# Reading a Nanobody Interface, One Substitution at a Time

The target is a glycosyl transferase family 28 C-terminal domain-containing protein from an unclassified member of the Bacteroidota, and the sequence used here may be only one domain of it. The binder is a nanobody, a single antibody domain of 113 residues. Both sequences are numbered sequentially along the chain shown, so the binder's numbers may differ from antibody numbering schemes.

Target sequence: MDIYRNVAVISGLEPHRTILQERLLKLFARKAEKSLIVEGKPADTVRHRQIYGVDVVSHLDDTDLAFVLQNADNIYCRSGYSTLMDLYALGINRATLIPTPGQTEQEYLAEYFANKGFEVMKQWEV

Starting nanobody sequence: QVQLVESGGGLVQPGRSLRLSCAASGYTVSELIMAWYRQAPGKQRELVASIIPPDFIRYADSVKGRFTISRDNGKNTVYLQMNSLKPEDTAVYYCNVDFNGYWGQGTQVTVSS

In silico complex, binder last:
């Protein structure tokens, strides 16, 4: 796996999964440093493509996901319970959390962790 | 510092019930993410149940319908009601706050005929 300075790991249901991906793609396309978006779309094989100079992969196995997250400068992800547990397990205590609009658990968890090393963005602010 | 004391474990027959307690001191359980984990010998610690303020509750699939997490804010205590216990539920049960790495002694639950 390459090292990416900006990494997004997207999860959750449509349409919000696609909306966030499109916003992060535009954000990452302006950055000079190498960026990766993990779509959260598992399949039998990993699909890899590049859009506006941003690498986009359908999914990563646990080893590759851990590597890209542990070497990233900037991490963007949902504020879901499982996502936060995974970050904790990897020793990652900073990321930008983007709760799914209208998902009260994710909104609460983003606020709860905002003062514990995490940044929070509303989806429309991305 | 966080102080969490688990109690209520024991040896029981399959199909019976136990109620575990987690007494917290130094903070308010109603404002914290509280969870129960368990670890059987030679296995990884796994999430059993969690309660996220105000009242978001999650269960592992293996315990849904049998276990209930709750809290009593007046006693500053979190509970795990375990019904219809199976041998597969045998483990040390731990209370946890905010996914942190602090783990006390836990309380042993043994389900055996």
């Amino acid at each position: 796996m390459d090292i990416y300075r900006n990494v997004a790991v997207i999860s959750g249901l449509e349409p919000h999964r696609t909306i966030l991906q499109e916003r992060l793609l535009k954000l990452f396309a302006r950055k000079a440093e190498k960026s990766l978006i993990v779509e959260g779309k598992p399949a039998d094989t990993v699909r890899h493509r590049q859009i506006y100079g941003v690498d986009v992969v359908s999914h990563l196995d646990d080893t590759d996901l851990a590597f890209v997250l542990q070497n990233a400068d900037n991490i963007y992800c949902r504020s879901g319970y499982s996502t936060l547990m995974d970050l904790y397990a990897l020793g990652i205590n900073r990321a930008t959390l983007i709760p799914t609009p209208g998902q009260t658990e994710q909104e609460y968890l983003a606020e709860y962790f905002a003062n514990k090393g995490f940044e929070v963005m509303k989806q429309w602010e991305v | 510092q966080v102080q969490l004391v688990e109690s209520g474990g024991g040896l029981v027959q399959p199909g019976r019930s136990l109620r575990l307690s987690c007494a917290a001191s130094g903070y308010t359980v109603s404002e914290l993410i509280m969870a129960w984990y368990r670890q059987a010998p030679g296995k990884q610690r796994e999430l059993v149940a969690s309660i996220i303020p105000p009242d978001f509750i999650r269960y592992a699939d293996s315990v849904k319908g049998r276990f209930t997490i709750s809290r009593d804010n007046g006693k500053n205590t979190v509970y795990l009601q375990m019904n219809s216990l199976k041998p597969e539920d045998t483990a040390v049960y731990y209370c946890n706050v905010d996914f942190n790495g602090y783990w006390g002694q836990g309380t042993q639950v043994t389900v055996s005929s």

Every structure and every binding effect described below comes from a structure prediction model, not from a laboratory test.

The site on the target is mostly helical. Tyr81, Leu84, Met85, Tyr88, Leu109, Tyr112 and Phe113 offer a greasy, aromatic-rich surface, with Thr104, Glu105 and Tyr108 along one side and Lys116 in a nearby loop. In the modelled starting complex, the binder's Phe99, in CDR3, sits among Tyr81, Leu84, Met85, Tyr88 and Phe113. Its neighbor Asp98 hydrogen-bonds to Tyr112 and forms a salt bridge with Lys116. From CDR2, Ser50 and Ile52 meet Tyr81, Ile52 and Pro53 meet Tyr108, Phe56 lies against Thr104 and Glu105, and Arg58 pairs with Glu105. Ile33 in CDR1 and Leu47 in the framework add further nonpolar contact.

Each design below makes one substitution in the baseline, the best design so far. The first baseline is the starting nanobody.

## Design 1: F99Y

This substitution adds a hydroxyl group to the ring of binder Phe99 in CDR3. In the baseline, that ring rests against target residues Tyr81, Leu84, Met85, Tyr88 and Phe113.

F99Y vs. the baseline (predicted binding): a large advantage to the baseline, which stays as it is. The model does not settle on a reliable placement for this variant, so Tyr99's contacts are unknown. A likely reason is that the added hydroxyl is poorly suited to such a nonpolar pocket.

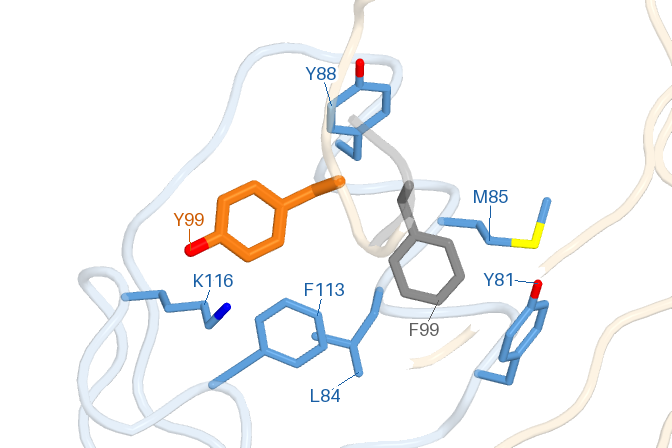
F99Y, with the old side chain in gray, the new one in orange and target residues including Tyr81, Leu84, Met85, Tyr88 and Phe113 in blue; the variant is laid onto the earlier design's pose. Only one of the repeated predictions is pictured each time, with dashes for its possible hydrogen bonds; the text follows the consensus of the predictions, so the two can differ.

## Design 2: D98Y

Next door in CDR3, a small, negatively charged side chain gives way to a large aromatic one. The baseline's Asp98 hydrogen-bonds to target Tyr112, packs against it, and forms a salt bridge with target Lys116.

So here's the deal with the D98Y variant: it is predicted to bind the target far worse, and the baseline is kept. Again there is no trustworthy pose from which to read new contacts. Tyrosine carries no negative charge to offer Lys116, which probably contributes to the loss.

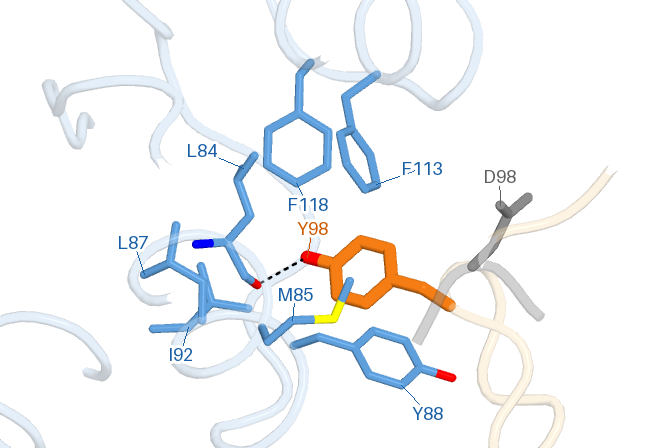
D98Y, drawn with target residues including Leu84, Met85, Tyr88 and Phe113.

## Design 3: R58N

Position 58 lies in CDR2. Its arginine packs on target Tyr81 and forms a salt bridge with target Glu105. Asparagine is shorter and uncharged, though still polar.

If R58N is engineered into this binder, the target is predicted to find it a much looser partner. The baseline is unchanged. The variant's position on the target is not resolved with confidence, but asparagine cannot form the salt bridge to Glu105, and that is a plausible cause.

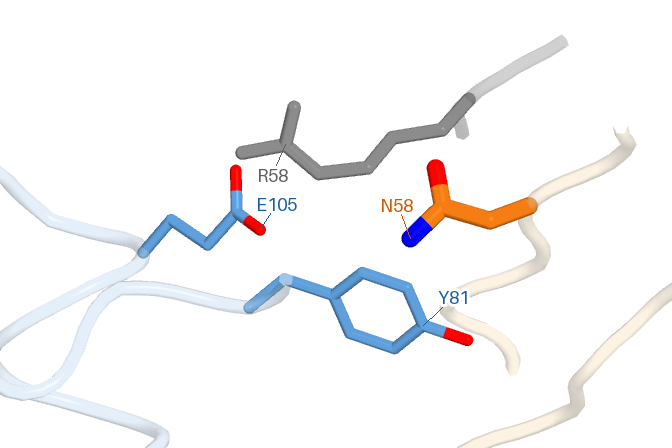
R58N, drawn with target residues Tyr81 and Glu105.

## Design 4: P53Y

Pro53, also in CDR2, packs on target Tyr108. The substitution replaces its compact ring, which is tied into the backbone, with a larger aromatic side chain on an ordinary backbone.

P53Y vs. the baseline (predicted binding): a plain advantage to the baseline, which carries on. The modelled complex is too uncertain to show what Tyr53 touches. One possible reason is the loss of proline's rigidity, which helps fix the shape of a loop.

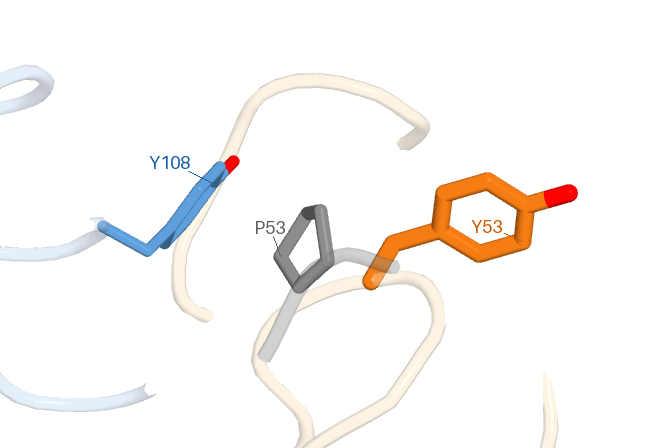
P53Y, drawn with target residue Tyr108.

## Design 5: P53F

The same proline, with the same contact to target Tyr108, is now replaced by phenylalanine. This side chain is as bulky as tyrosine's but lacks the hydroxyl.

So here's the deal with the P53F variant: the prediction has it binding the target far worse, so the baseline stands. Its contacts cannot be read with any confidence. Removing the hydroxyl does not rescue an aromatic here, which fits the idea that the proline's rigid backbone matters.

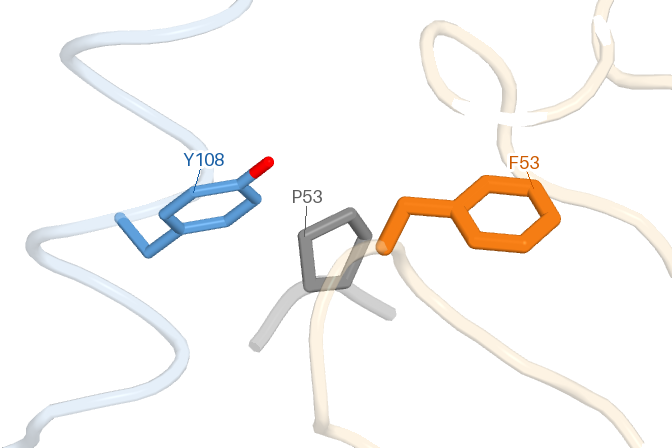
P53F, drawn with target residue Tyr108.

## Design 6: R58D

Back at Arg58, which packs on target Tyr81 and pairs with target Glu105, the substitution turns a long positive side chain into a short negative one.

If R58D is engineered into this binder, the target is expected to find it a much looser partner, and the baseline remains in place. No dependable pose emerges. The likely problem is electrostatic: an aspartate here would put a negative charge near the negative charge of Glu105.

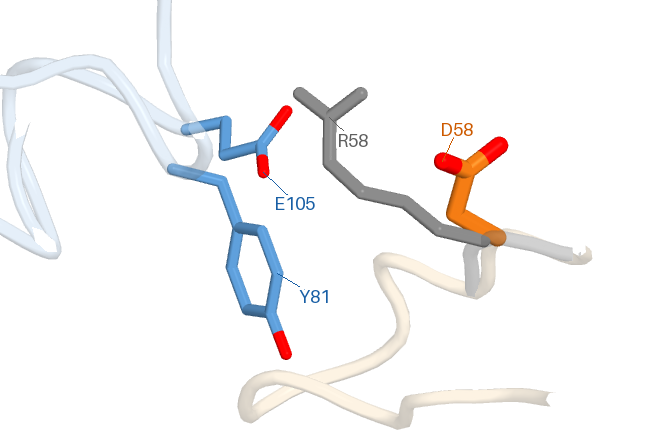
R58D, laid onto the earlier design's pose and drawn with target residues Tyr81 and Glu105.

## Design 7: F99L

This design returns to Phe99 and its pocket of Tyr81, Leu84, Met85, Tyr88 and Phe113 on the target. Leucine is nonpolar too, but smaller and not aromatic.

F99L vs. the baseline (predicted binding): a tie. The baseline keeps its phenylalanine. Leu99 still packs on Tyr81, Met85, Tyr88 and Phe113, though not on Leu84, while the binder's Tyr37 gains contact with Met85. The pocket seems to accept a nonpolar side chain even without a ring.

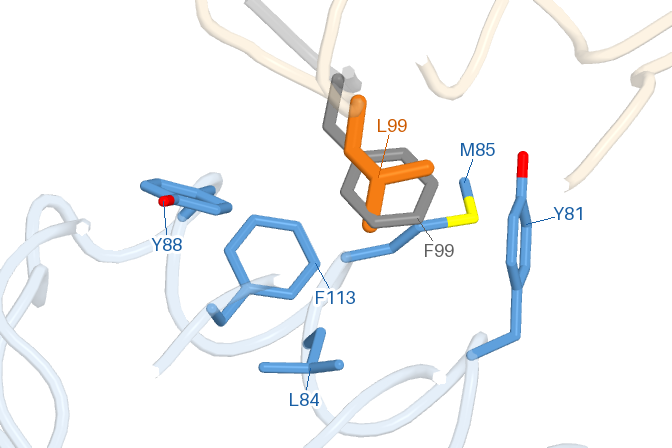
F99L, drawn with target residues Tyr81, Leu84, Met85, Tyr88 and Phe113.

## Design 8: D55G

Asp55 sits in CDR2, between residues that touch the target, but has no steady target contact of its own. Glycine removes the whole side chain, and its charge with it.

So here's the deal with the D55G variant: it is predicted to bind the target far better, and it becomes the new baseline. Gly55 makes no steady contact either, so the contacts at this position do not explain the gain. Glycine's greater backbone freedom may let the loop settle more favorably, but that is only a possibility.

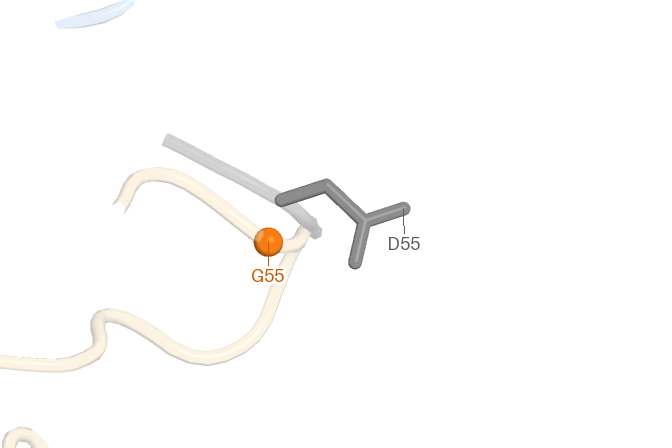
D55G, where no target residue is close enough to be drawn.

## Design 9: F99Y, on the D55G baseline

The substitution from the first design is now made in a binder carrying Gly55. Phe99 again packs on target residues Tyr81, Leu84, Met85, Tyr88 and Phe113.

If F99Y is engineered into this binder, the target is predicted to find it a much looser partner. The D55G design stays the baseline. This time the pose can be read: Tyr99 keeps only Met85 and Phe113, and the binder's Ser50 loses its hydrogen bond to Tyr81. This fits the earlier inference that a hydroxyl is unwelcome in this pocket.

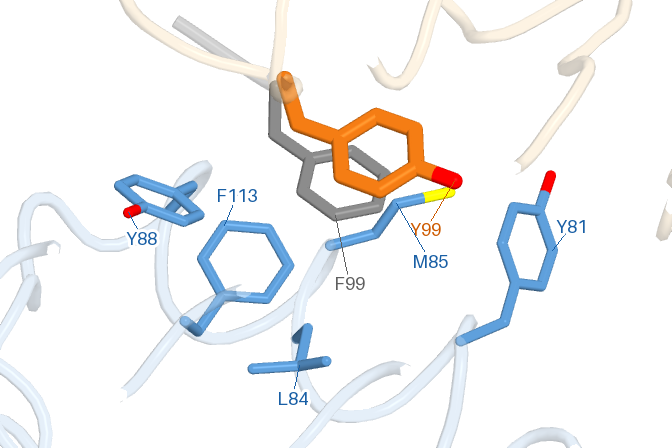
F99Y in the D55G background, drawn with target residues Tyr81, Leu84, Met85, Tyr88 and Phe113.

## Design 10: I52L

Ile52 in CDR2 packs on target residues Tyr81, Glu105, Tyr108 and Leu109. Leucine has the same number of carbons, but branches one position further from the backbone.

I52L vs. the baseline (predicted binding): a plain advantage to the variant, which is carried forward. Leu52 keeps Tyr81, Glu105 and Leu109 but gives up Tyr108, so a count of its neighbors would not foretell the gain. The shifted branch may simply fit this surface better.

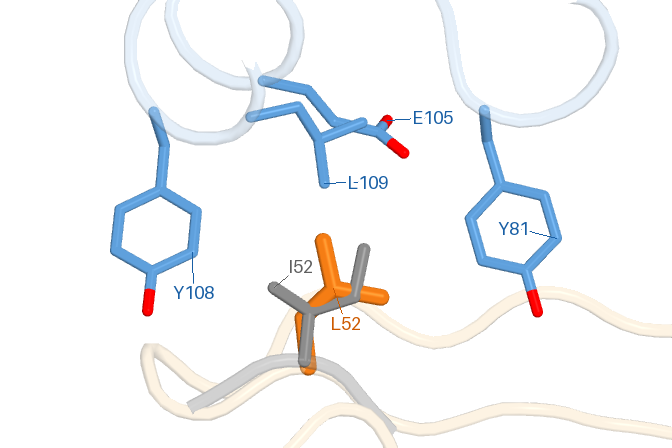
I52L, drawn with target residues Tyr81, Glu105, Tyr108 and Leu109.

## Design 11: R58H

Arg58 still packs on target Tyr81 and forms its salt bridge with target Glu105. Histidine is shorter, with a polar aromatic ring that is often uncharged at neutral pH.

So here's the deal with the R58H variant: it is predicted to bind the target better, and it becomes the baseline. His58 packs on Tyr81 and hydrogen-bonds to Glu105. Its ring probably suits the aromatic Tyr81 while still offering Glu105 a polar partner.

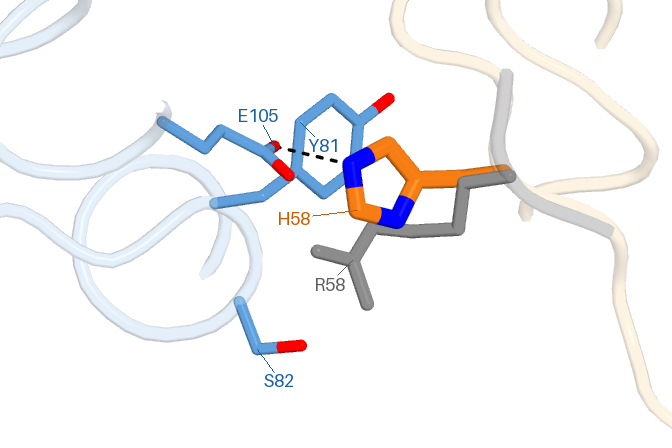
R58H, drawn with target residues Tyr81, Ser82 and Glu105.

## Design 12: A35L

Ala35, in CDR1, is at the margin of the interface, with only a marginal contact to target Tyr81. Leucine is considerably larger and equally nonpolar.

If A35L is engineered into this binder, the target is predicted to find it a looser partner, by a plain margin. The baseline holds. Leu35 comes no closer to Tyr81 in any meaningful way, and the binder's Phe99 loses its contact with Leu84. The extra bulk may be disturbing its neighbors.

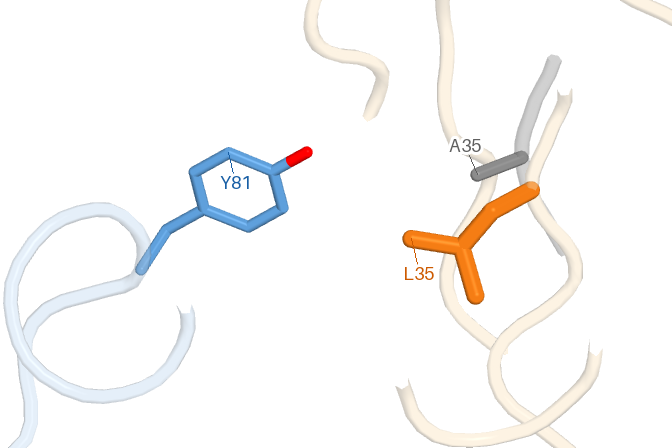
A35L, drawn with target residue Tyr81.

## Design 13: D98E

In the current baseline, Asp98 hydrogen-bonds to target Tyr112 and packs on it. Glutamate keeps the negative charge but is one carbon longer.

D98E vs. the baseline (predicted binding): a plain advantage to the baseline, which is retained. Glu98 hydrogen-bonds to Tyr81 instead of Tyr112, and the binder's Ile33 no longer packs on Phe113. The added length probably accounts for the change of partner, so charge alone does not satisfy this position.

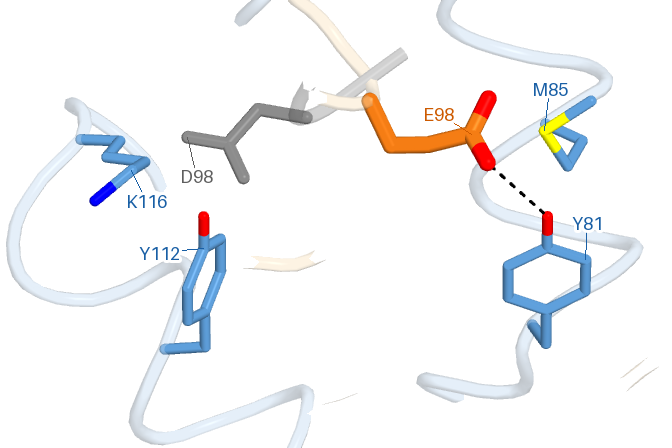
D98E, drawn with target residues Tyr81, Met85, Tyr112 and Lys116.

## Design 14: P53V

Pro53 packs on target Tyr108, as before. Valine is also small and nonpolar, but its side chain is not tied into the backbone.

So here's the deal with the P53V variant: it is predicted to bind the target far worse, leaving the baseline as it was. Val53 still packs on Tyr108, and the binder's Leu52 even gains contact there, while Phe99 loses Leu84. With size and polarity roughly preserved, the missing rigidity of proline is again a reasonable suspect.

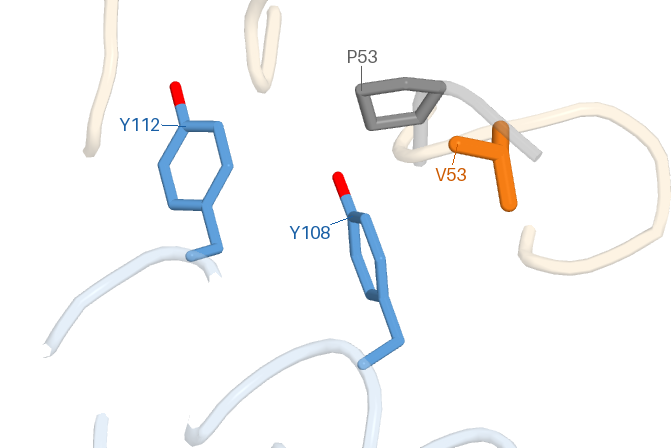
P53V, drawn with target residues Tyr108 and Tyr112.

## Design 15: S50T

Ser50, at the start of CDR2, hydrogen-bonds to target Tyr81 and packs on it. Threonine keeps the hydroxyl and adds a methyl group.

If S50T is engineered into this binder, the target is predicted to find it a looser partner, again by a plain margin. The baseline does not change. Thr50 keeps both the hydrogen bond and the packing, but the binder's Leu47, Leu52 and Phe99 all lose contact with Tyr81. The extra methyl may crowd this shared tyrosine.

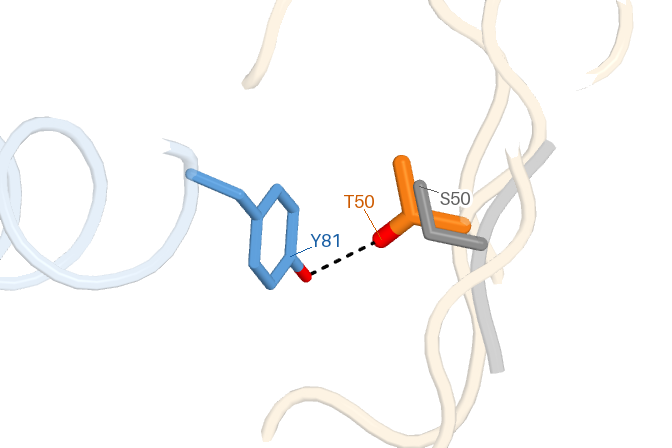
S50T, drawn with target residue Tyr81.

## Design 16: H58N

His58 packs on target Tyr81 and hydrogen-bonds to target Glu105. Asparagine can also hydrogen-bond, but is smaller and has no ring.

H58N vs. the baseline (predicted binding): a large advantage to the baseline, which keeps its histidine. Asn58 still packs on Tyr81 and hydrogen-bonds to Glu105, yet the binder's Leu52 loses Glu105 and Phe99 loses Leu84. The missing aromatic ring is a likely factor, since the polar contact survives.

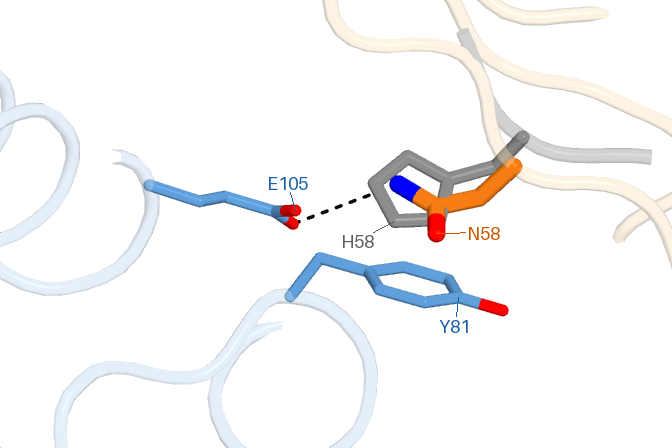
H58N, drawn with target residues Tyr81 and Glu105.

## The final design

The best design overall carries D55G, I52L and R58H, and is predicted to bind far better than the starting nanobody. Its modelled interface is confident.

Final nanobody sequence: QVQLVESGGGLVQPGRSLRLSCAASGYTVSELIMAWYRQAPGKQRELVASILPPGFIHYADSVKGRFTISRDNGKNTVYLQMNSLKPEDTAVYYCNVDFNGYWGQGTQVTVSS

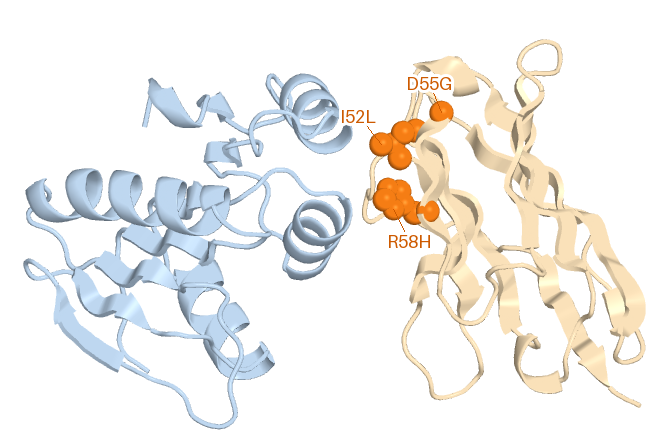
The whole final complex, with the target in pale blue, the binder in pale orange and the side chains that differ from the start shown as orange spheres.

## What this target wants from a binder

The predictions favor a nonpolar side chain at position 99, to fill the pocket formed by Tyr81, Leu84, Met85, Tyr88 and Phe113. Phenylalanine and leucine come out level, while tyrosine fails in both backgrounds. Beside it, position 98 favors a short acid facing Tyr112: neither a neutral aromatic nor a longer acid does as well.

At position 58, next to Tyr81 and Glu105, histidine is favored over arginine. Asparagine falls short of both, and aspartate, tested only against arginine, brings the wrong charge. Position 52 favors leucine over isoleucine, and position 53 favors proline over every replacement tried, whether aromatic or small. Around Tyr81, which several binder residues share, the predictions favor staying small: serine at 50 and alanine at 35.

Position 55 teaches a different lesson. Glycine there gives a large predicted gain without touching the target, so residues outside the contact list deserve attention too, even when the reason stays open. Ile33, Leu47, Pro54 and Phe56 also make contacts in the final model, but none was varied, so their preferences remain unknown.

What to avoid, then, is a hydroxyl in the greasy pocket, a negative charge facing Glu105, added bulk around Tyr81, and the loss of proline at 53. A preserved contact is no guarantee either: S50T, P53V and H58N all keep their own contacts with the target and are still predicted to bind less well.